# Reshaping a nanobody against a nuclear transport factor 2 family protein

A glutamate projects from a helix of the target, a bacterial nuclear transport factor 2 family protein, into the CDR1 loop of a 115-residue nanobody. Nearby, CDR2 runs along a target strand, while CDR3 reaches between the end of the helix and the sheet. The structures here are modelled rather than measured, so every effect on binding is a prediction.

Target sequence: MILLFLAIGSSDNSDSKKTTKDPRTQRIESQFSQWDGSHRNLVKLIKESMNDAKSFEHVETSYWDMGEYLIVKTTFRGKNAFGGVVKNWVKAKVDLDGNILEVLEQGP

Starting nanobody: QLQLVESGGGLVQAGGSMRLSCAASRNFRYFPVGWHRQAPGKQRELVAKIDVEVTSYADSVKGRFTISRDNTKNTVYLQMNSLKVEDTAVYYCAAFNVVERELYWGQGTQVTVSS

Predicted structure:
């Protein structure tokens, strides 16, 4: 589902199975879990920053290809100080190898 | 909880150099970290910031100060070169947990630049 909103690298697969993608697309896609679409390094950032990392639950990840870098947004759930589950998101600038370059914003 | 401890301040002659350290009680590699300074009678001002890989500097210190990070030591540094009397201030380290929206400050370290 998350991969359906990635605007890159899947447009010509209708008539035969193509498993080979260009190297840039493979480089970008390797940053994301094929299981749930999560960005490995952004999830690491979020968990390392949480007071209760064990409560982390991935909800959704989107990214935008800016050419020399990506903007990645991850929405997740976690427990607040009162034990309630709240939904938050973090947006970060990421290079083409998946390294976090800058934390841009968070919300809601 | 994050605790920050600054060190490395002291007395230095104008034109000299000094390196400040901000040691954290835990890993804070994804927290934006800023060095701020406050001179007597003035408001605290941000002089340098590191946000993961992106650095920025106040105009008054560009080319003279360099912020850097050693994640293996949970420490952020401020290298200060070509020091001027007007750099005299208490320097504070601040770190911001973006995910939890928590701001942490150190106790400050005095830097005195004599002419």
């Amino acid at each position: 589902m998350i991969l359906l909103f990635l605007a890159i690298g899947s447009s010509d697969n209708s008539d035969s199975k193509k498993t080979t993608k260009d190297p840039r697309t493979q480089r970008i896609e390797s940053q994301f879990s094929q299981w749930d679409g999560s960005h490995r390094n952004l999830v690491k950032l979020i968990k390392e920053s949480m007071n209760d990392a064990k409560s982390f639950e991935h909800v959704e990840t989107s990214y935008w290809d800016m050419g020399e870098y990506l903007i990645v947004k991850t929405t997740f759930r976690g427990k607040n100080a009162f034990g309630g589950v709240v939904k938050n998101w973090v947006k970060a600038k990421v290079d083409l190898d998946g390294n976090i370059l800058e934390v841009l914003e968070q919300g809601p | 909880q994050l605790q920050l401890v600054e060190s490395g301040g002291g007395l230095v002659q104008a034109g000299g150099s000094m390196r400040l350290s901000c040691a954290a009680s835990r890993n804070f590699r994804y927290f934006p970290v800023g060095w701020h300074r406050q001179a007597p009678g003035k408001q605290r001002e941000l002089v340098a910031k590191i946000d993961v890989e992106v650095t920025s500097y106040a105009d008054s210190v560009k080319g003279r100060f360099t912020i850097s990070r050693d994640n293996t030591k949970n420490t952020v540094y401020l290298q200060m070169n070509s020091l001027k009397v007007e750099d005299t201030a208490v320097y504070y380290c601040a770190a911001f947990n973006v995910v939890e929206r928590e701001l942490y400050w150190g106790q400050g370290t005095q830097v005195t630049v004599s002419s």

Numbering is sequential along each chain and follows no antibody scheme. Each round mutates the best nanobody so far, called the baseline, and is judged against it.

## Round 1: Tyr30Asn and Glu100Gly

In CDR1, Tyr30 lies against target Leu45, Glu48 and Ile100. In CDR3, Glu100 meets target Met50 and Asn51 and hydrogen-bonds to the latter's backbone. With Tyr30Asn and Glu100Gly in place, predicted binding falls sharply, and the starting design stays.

The model finds no reliable placement for this variant. Removing an aromatic ring from one loop while loosening another with glycine probably sacrifices too much support.

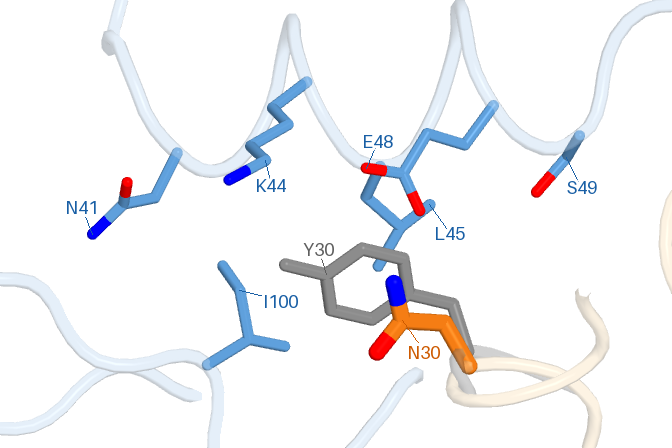
Tyr30Asn overlaid on the earlier pose near target Leu45, Glu48 and Ile100, with the old side chain gray, the new one orange and target residues blue. Here and below, any dashes link polar atoms that lie close in one sampled model; the description keeps to bonds found in a majority of the models.

## Round 2: Arg29Lys and Val99Tyr

The nanobody's Arg29 forms a salt bridge with target Glu48, close to the like-charged Lys44. Its Val99 rests on target Ser49 and Phe76. Bearing Arg29Lys and Val99Tyr, the nanobody is predicted to bind far less strongly, and both are dropped.

No dependable complex emerges. Lysine preserves the charge, so suspicion falls on the bulk of tyrosine, though neither mutation is tested alone.

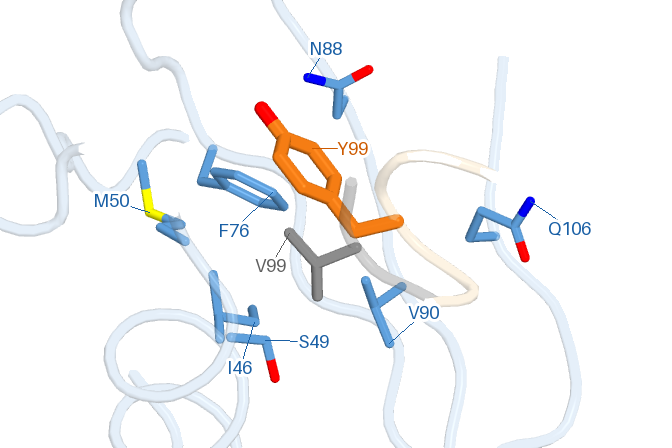
Val99Tyr overlaid on the earlier pose near target Ile46, Ser49 and Phe76.

## Round 3: Asn97Val and Arg101His

In CDR3, Asn97 touches target Ser49 and hydrogen-bonds to its backbone, while Arg101 lies along target Gln106. For the Asn97Val and Arg101His variant, computed affinity is much lower than the baseline's, so neither is kept.

Its position on the target is uncertain. Valine has no side-chain hydrogen-bonding group and histidine lacks arginine's reach, either of which could matter.

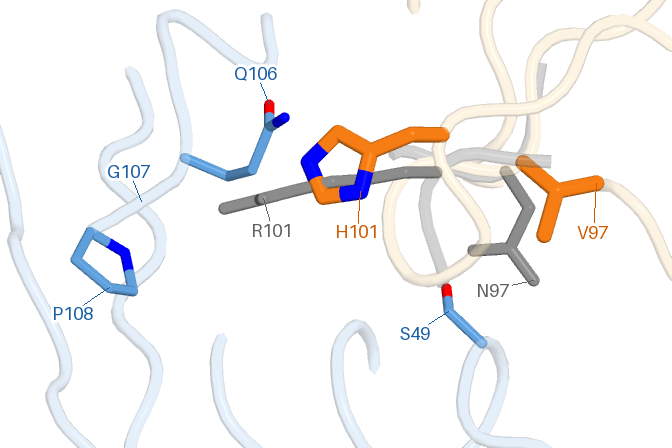
Asn97Val and Arg101His overlaid on the earlier pose near target Ser49 and Gln106.

## Round 4: Ser56Thr and Phe96Tyr

Neither Ser56 in CDR2 nor Phe96 in CDR3 makes a consistent contact with the target. After Ser56Thr and Phe96Tyr, binding is predicted to improve, and this variant becomes the baseline.

Thr56 still has no lasting contact, and Tyr96 only grazes target Gln106. The contacts do little to explain the gain, which might come from better-supported loop shapes.

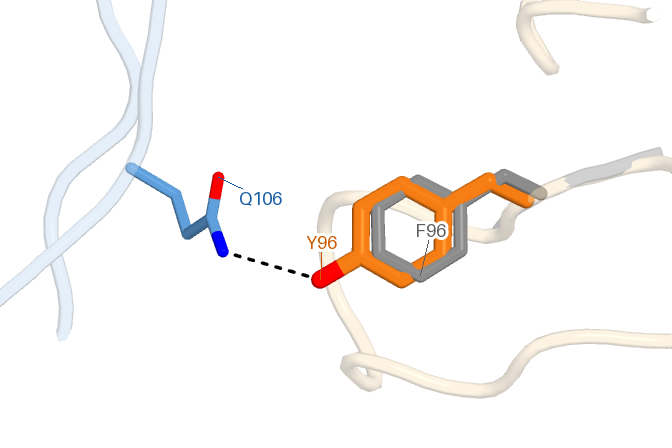
Phe96Tyr beside target Gln106.

## Round 5: Tyr30His and Glu100Ala

The nanobody's Tyr30 covers target Leu45, Glu48 and Ile100, and its Glu100 sits against target Met50 and Asn51. Together, Tyr30His and Glu100Ala greatly reduce predicted affinity, leaving the baseline unchanged.

The variant cannot be placed with confidence. Histidine keeps a ring but may be too small and polar for this patch, while alanine gives up most of glutamate's reach.

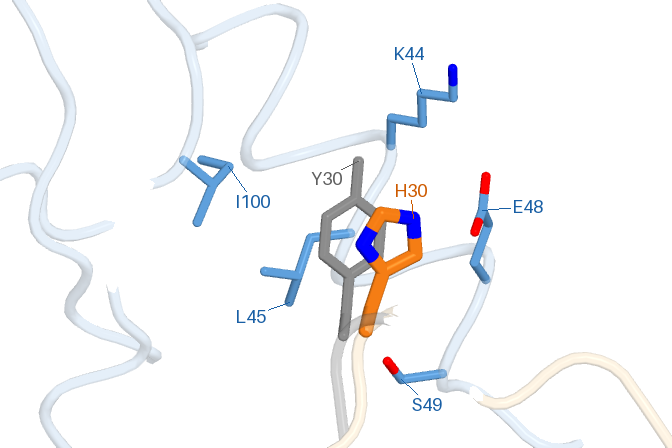
Tyr30His overlaid on the earlier pose near target Leu45, Glu48 and Ile100.

## Round 6: Asn27Arg and Arg101Gln

Asn27 in CDR1 hydrogen-bonds to target Glu48. In this baseline, Arg101 contacts target Gln106 and bonds to the backbone of Gly107 and Pro108. For modelled binding, Asn27Arg with Arg101Gln is harmful, and the pair is set aside.

Arg27 gains a salt bridge to target Glu48, and Gln101 hydrogen-bonds to target Gln106. However, the bonds to the target's terminal backbone disappear, and Val99 leaves target Phe76. These losses plausibly outweigh the new charge pair.

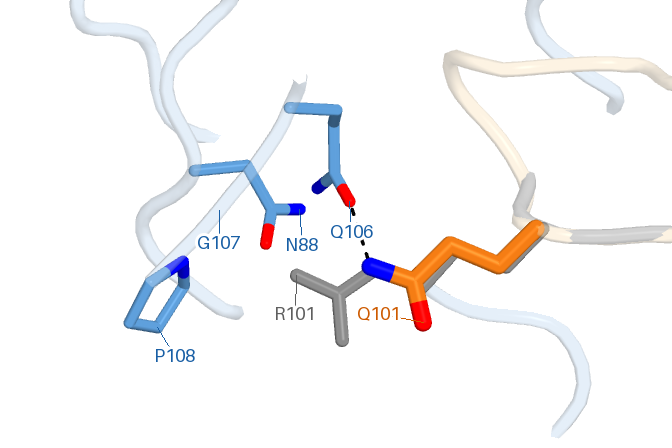
Arg101Gln near target Gln106, Gly107 and Pro108.

## Round 7: Arg29Ala and Val98Leu

The nanobody's Arg29 pairs with target Glu48 near Lys44, and its Val98 nestles against target Val103 and Gln106. With Arg29Ala and Val98Leu in place, computed binding drops steeply, and the baseline stands.

There is no trustworthy pose to inspect. Alanine cannot make the salt bridge, and leucine, branching farther from the backbone than valine, may fit the strand less well.

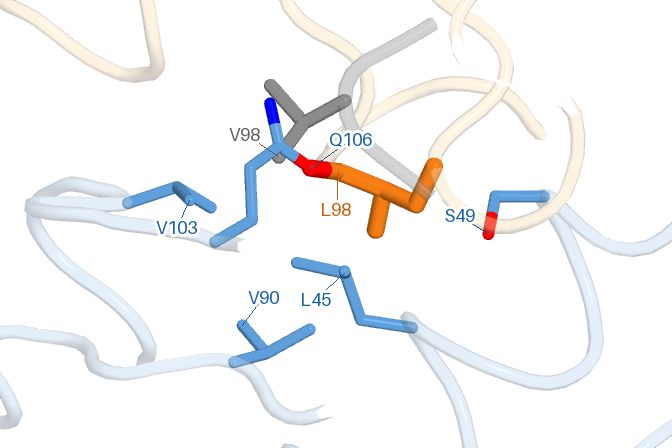
Val98Leu near target Leu45, Val103 and Gln106.

## Round 8: Asp51Ile and Glu100Met

Asp51 in CDR2 touches target Glu102, a like charge, and Val103, whose backbone it hydrogen-bonds. The nanobody's Glu100 engages target Met50 and Asn51. Carrying Asp51Ile and Glu100Met, the nanobody is expected to bind much more weakly, so neither goes forward.

The model settles on no convincing arrangement. Both hydrophobic replacements remove polar groups from positions that bond to target backbone, which may cost more than relieving the repulsion gains.

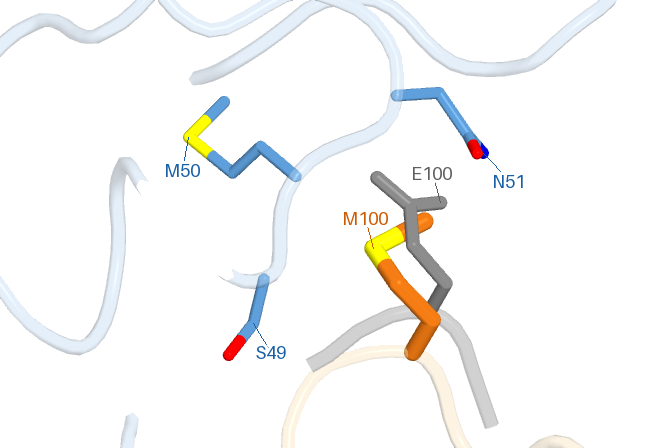
Glu100Met near target Ser49, Met50 and Asn51.

## Round 9: Val99Trp and Glu100Phe

In CDR3, Val99 sits among target Ile46, Ser49 and Phe76, while Glu100 meets target Met50 and Asn51. For the Val99Trp and Glu100Phe variant, predicted affinity is far below that of the baseline, which is retained.

Its binding geometry is unresolved. Adjacent large aromatics are probably more than the space at the helix end can accommodate.

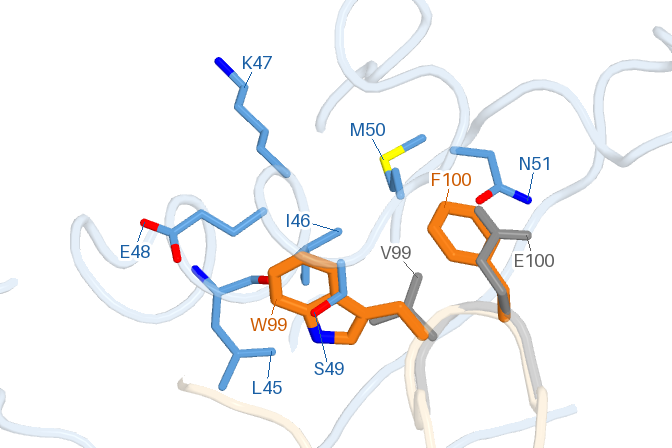
Val99Trp and Glu100Phe overlaid on the earlier pose near target Ile46, Ser49, Met50 and Asn51.

## Round 10: Asn27Lys and Tyr30Met

Within CDR1, Asn27 bonds to target Glu48, and Tyr30 spans target Leu45, Glu48 and Ile100. After Asn27Lys and Tyr30Met, predicted binding is much reduced, and both are discarded.

Lys27 only brushes target Glu48. Met30 keeps target Leu45 but trades Glu48 and Ile100 for Ile46 and Val103. Elsewhere, Arg29 gains target Leu45 and Glu100 loses target Met50. A flexible hydrophobic chain finds contacts here, but may not brace the loop as the ring does.

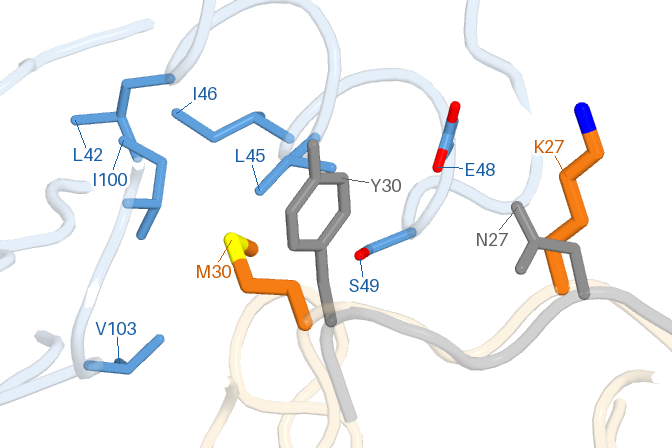
Asn27Lys and Tyr30Met near target Leu45, Ile46, Glu48 and Val103.

## Round 11: Asn97Ser and Glu100Gln

The nanobody's Asn97 bonds to the backbone of target Ser49, and its Glu100 to that of target Asn51 while touching Met50. Asn97Ser with Glu100Gln reduces computed affinity, so the baseline holds.

Ser97 still hydrogen-bonds to target Ser49, and Gln100 to target Asn51, though no longer through that residue's backbone and without the Met50 contact. In CDR1, Tyr30 and Phe31 gain helix contacts, but Arg29 loses its salt bridge to target Glu48. Even conservative CDR3 changes seem able to shift how the nanobody sits.

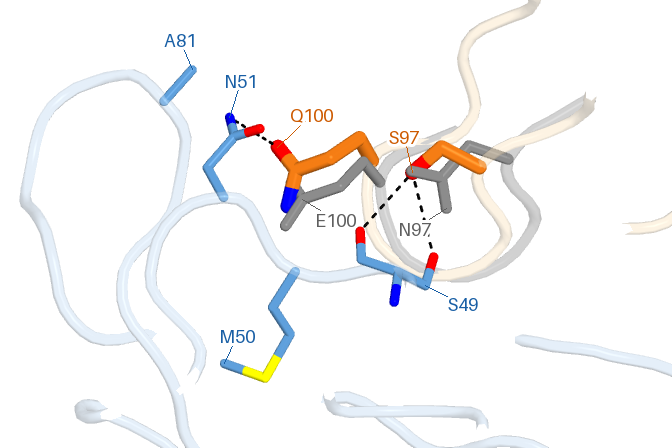
Asn97Ser and Glu100Gln near target Ser49, Met50 and Asn51.

## Round 12: Asn97Ser and Arg101Leu

In CDR3, Asn97 holds target Ser49, and Arg101 reaches past target Gln106 to the backbone of Gly107 and Pro108. For predicted binding, Asn97Ser with Arg101Leu is very damaging, and neither is adopted.

No credible pose results. Serine allowed one in the previous round, which casts suspicion on leucine, a side chain unable to reproduce arginine's hydrogen bonds.

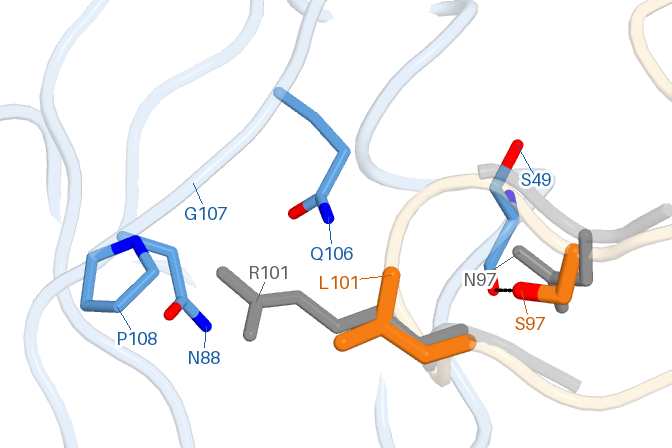
Asn97Ser and Arg101Leu near target Ser49, Gln106, Gly107 and Pro108.

## Round 13: Asn97Asp and Val99Ala

The nanobody's Asn97 bonds to the backbone of target Ser49, and its Val99 contacts target Ile46, Ser49 and Phe76. With Asn97Asp and Val99Ala in place, modelled binding falls a long way, and the baseline remains.

The complex is too uncertain to read. Aspartate normally cannot donate a hydrogen bond to a backbone carbonyl, and alanine probably underfills valine's space.

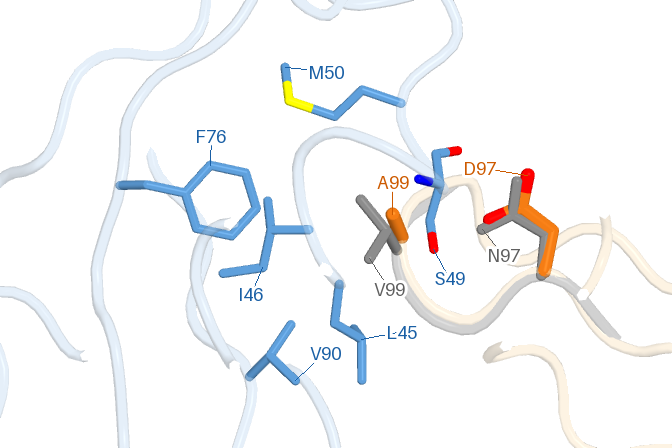
Asn97Asp and Val99Ala overlaid on the earlier pose near target Ile46, Ser49 and Phe76.

## Round 14: Asp51Asn and Val98Ile

The nanobody's Asp51 bonds to the backbone of target Val103 while sitting against the negatively charged Glu102. Its Val98 touches target Val103 and Gln106. Bearing Asp51Asn and Val98Ile, the nanobody is predicted to bind far more strongly, and both join Ser56Thr and Phe96Tyr in the baseline.

The nanobody's new Asn51 preserves the backbone bond and the contact with target Glu102, without the repulsion. Ile98 keeps valine's branching and extends to target Glu105, although Val99 loses target Phe76. Charge relief and fuller packing are both plausible causes, and this round cannot separate them.

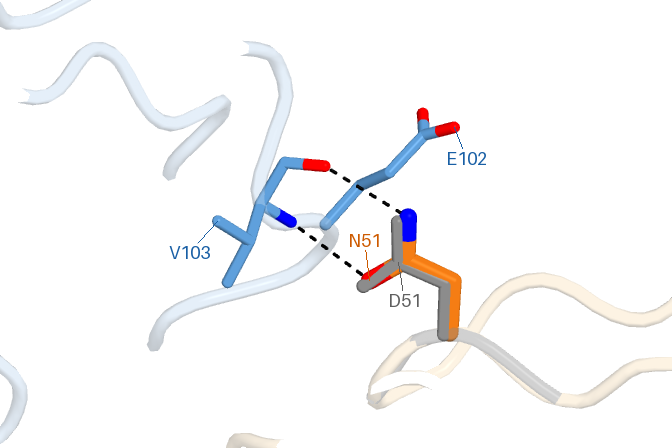
Asp51Asn beside target Glu102 and Val103.

## Round 15: Asn97Tyr and Glu100Thr

In CDR3, Asn97 and Glu100 bond to the backbone of target Ser49 and Asn51 respectively, with Glu100 also touching target Met50. For the Asn97Tyr and Glu100Thr variant, computed affinity is much lower, and the new baseline stays.

Both replacements make only glancing contacts. Tyr96 and Ile98 gain hydrogen bonds to target Gln106, but CDR3 loses its contacts with target Ile46, Asn88 and Glu105. The loop appears to slip once its anchors at the helix end are gone.

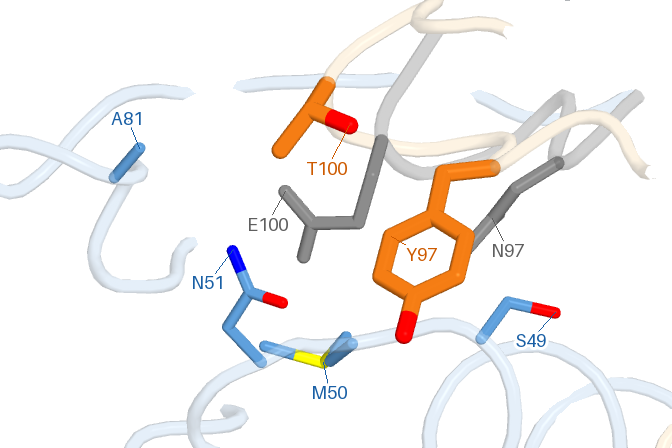
Asn97Tyr and Glu100Thr near target Ser49, Asn51 and Ala81.

## Round 16: Asn27Glu and Arg101Glu

The nanobody's Asn27 bonds to target Glu48. Its Arg101, lying on target Gln106, now bonds to target Asn88 and the Gly107 backbone. After Asn27Glu and Arg101Glu, binding is predicted to weaken greatly, and neither is retained.

Glu27 puts a negative charge beside target Glu48. Glu101 hydrogen-bonds to target Gln106 but misses Asn88 and Gly107. Repulsion and lost reach probably both contribute.

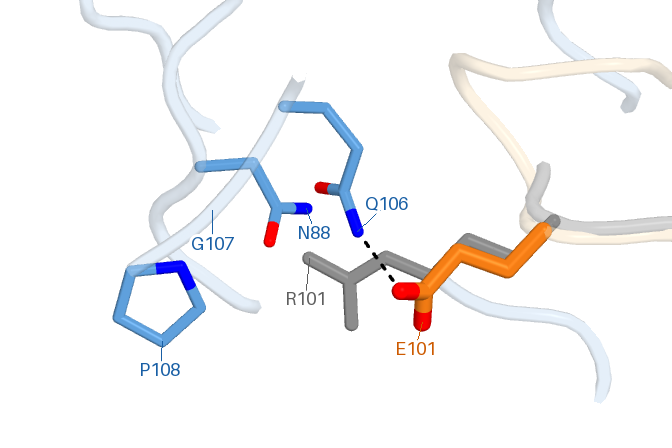
Arg101Glu near target Asn88, Gln106 and Gly107.

## Round 17: Asn97Tyr and Arg101Leu

Asn97 ties CDR3 to the backbone of target Ser49, and Arg101 ties it to target Asn88, Gln106 and Gly107. Asn97Tyr with Arg101Leu severely reduces predicted affinity, and the baseline is kept.

The model offers no secure orientation. Each mutation has already fared poorly with another partner, and together they likely remove polar anchors on both the helix and the sheet.

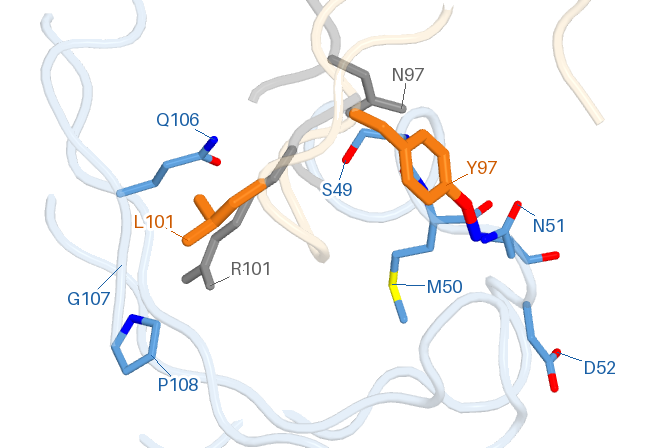
Asn97Tyr and Arg101Leu near target Ser49, Asn51, Gln106 and Gly107.

## Round 18: Tyr30Ala and Val52Tyr

Tyr30 in CDR1 covers target Leu45, Glu48 and Ile100, while Val52 in CDR2 meets target Ile100, Leu101 and Glu102. For computed binding, Tyr30Ala with Val52Tyr is strongly unfavorable, so both are left behind.

Ala30 retains only target Leu45, while Tyr52 spreads over target Leu45, Ile100, Leu101 and Val103. Arg101 gains a bond to the backbone of target Pro108, but hydrogen bonds to target Glu48 and Asn88 vanish, as does the Ile46 contact. A ring supplied from CDR2 apparently cannot stand in for the one in CDR1.

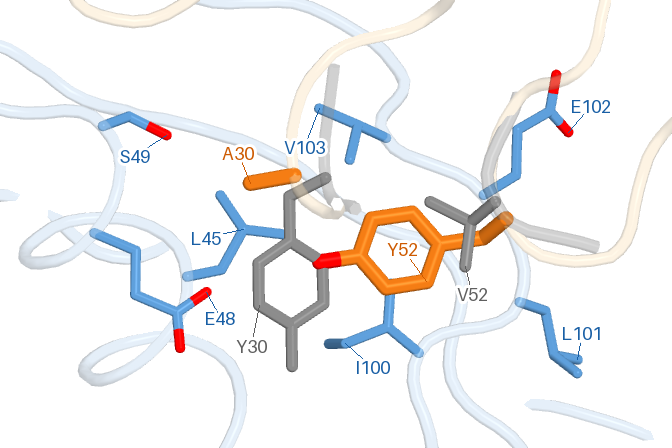
Tyr30Ala and Val52Tyr near target Leu45, Ile100, Leu101 and Val103.

## Round 19: Arg29Tyr and Val99Phe

The nanobody's Arg29 makes its salt bridge with target Glu48, and its Val99 rests against target Ile46 and Ser49. With Arg29Tyr and Val99Phe in place, predicted binding falls heavily, and the baseline is unchanged.

No well-defined complex is obtained. Tyrosine cannot supply the positive charge, and phenylalanine may crowd a space suited to valine.

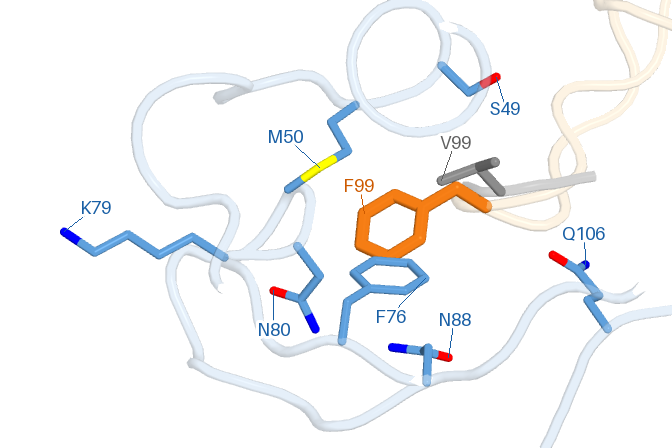
Val99Phe near target Ser49, Met50 and Phe76.

## The design with Asp51Asn, Ser56Thr, Phe96Tyr and Val98Ile

The best design overall comes from round 14. It is predicted to bind far better than the starting nanobody, and its interface is modelled with confidence.

Final nanobody: QLQLVESGGGLVQAGGSMRLSCAASRNFRYFPVGWHRQAPGKQRELVAKINVEVTTYADSVKGRFTISRDNTKNTVYLQMNSLKVEDTAVYYCAAYNIVERELYWGQGTQVTVSS

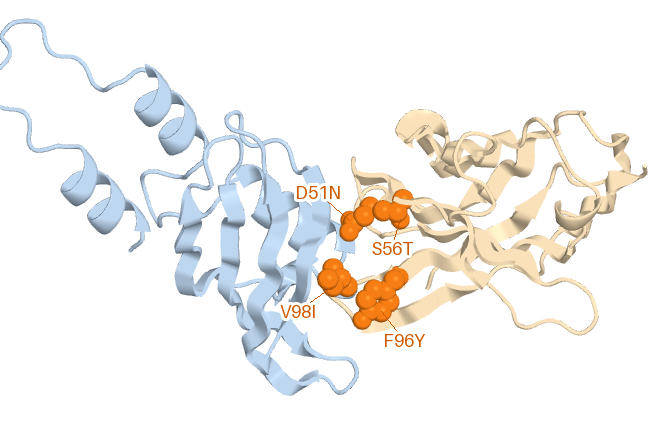
The final complex, with the target pale blue, the nanobody pale orange and the side chains changed from the start as orange spheres.

## What this target wants from a binder

Mutations always came in pairs, so preferences at single positions are inferences. Along the helix, the predictions favor a neutral hydrogen-bonding Asn27 and a positive Arg29 facing target Glu48, with the aromatic Tyr30 across target Leu45 and Ile100. The nanobody's Arg26 and Phe31 also contact this helix but were never varied.

Along the strand, they favor a neutral amide at nanobody position 51, which bonds to the backbone of target Val103 without repelling Glu102. Compact, branched hydrophobic residues suit the neighboring surface, with valine at nanobody position 52 and isoleucine at 98. The nanobody's untested Glu53 and Val54 complete this edge, the former pairing backbone to backbone with target Leu101.

In CDR3, the predictions favor the polar Asn97 and Glu100 against target backbone at the helix end, the modestly sized Val99 between them, and the long Arg101 reaching target Asn88 and Gly107. The nanobody's Thr56 and Tyr96 are favored as a pair, for reasons the contacts leave open.

They argue against acidic side chains beside target Glu48 or Glu102, aromatics or alanine at nanobody position 99, smaller replacements for its Tyr30, and trading hydrogen bonds to target backbone for hydrophobic bulk.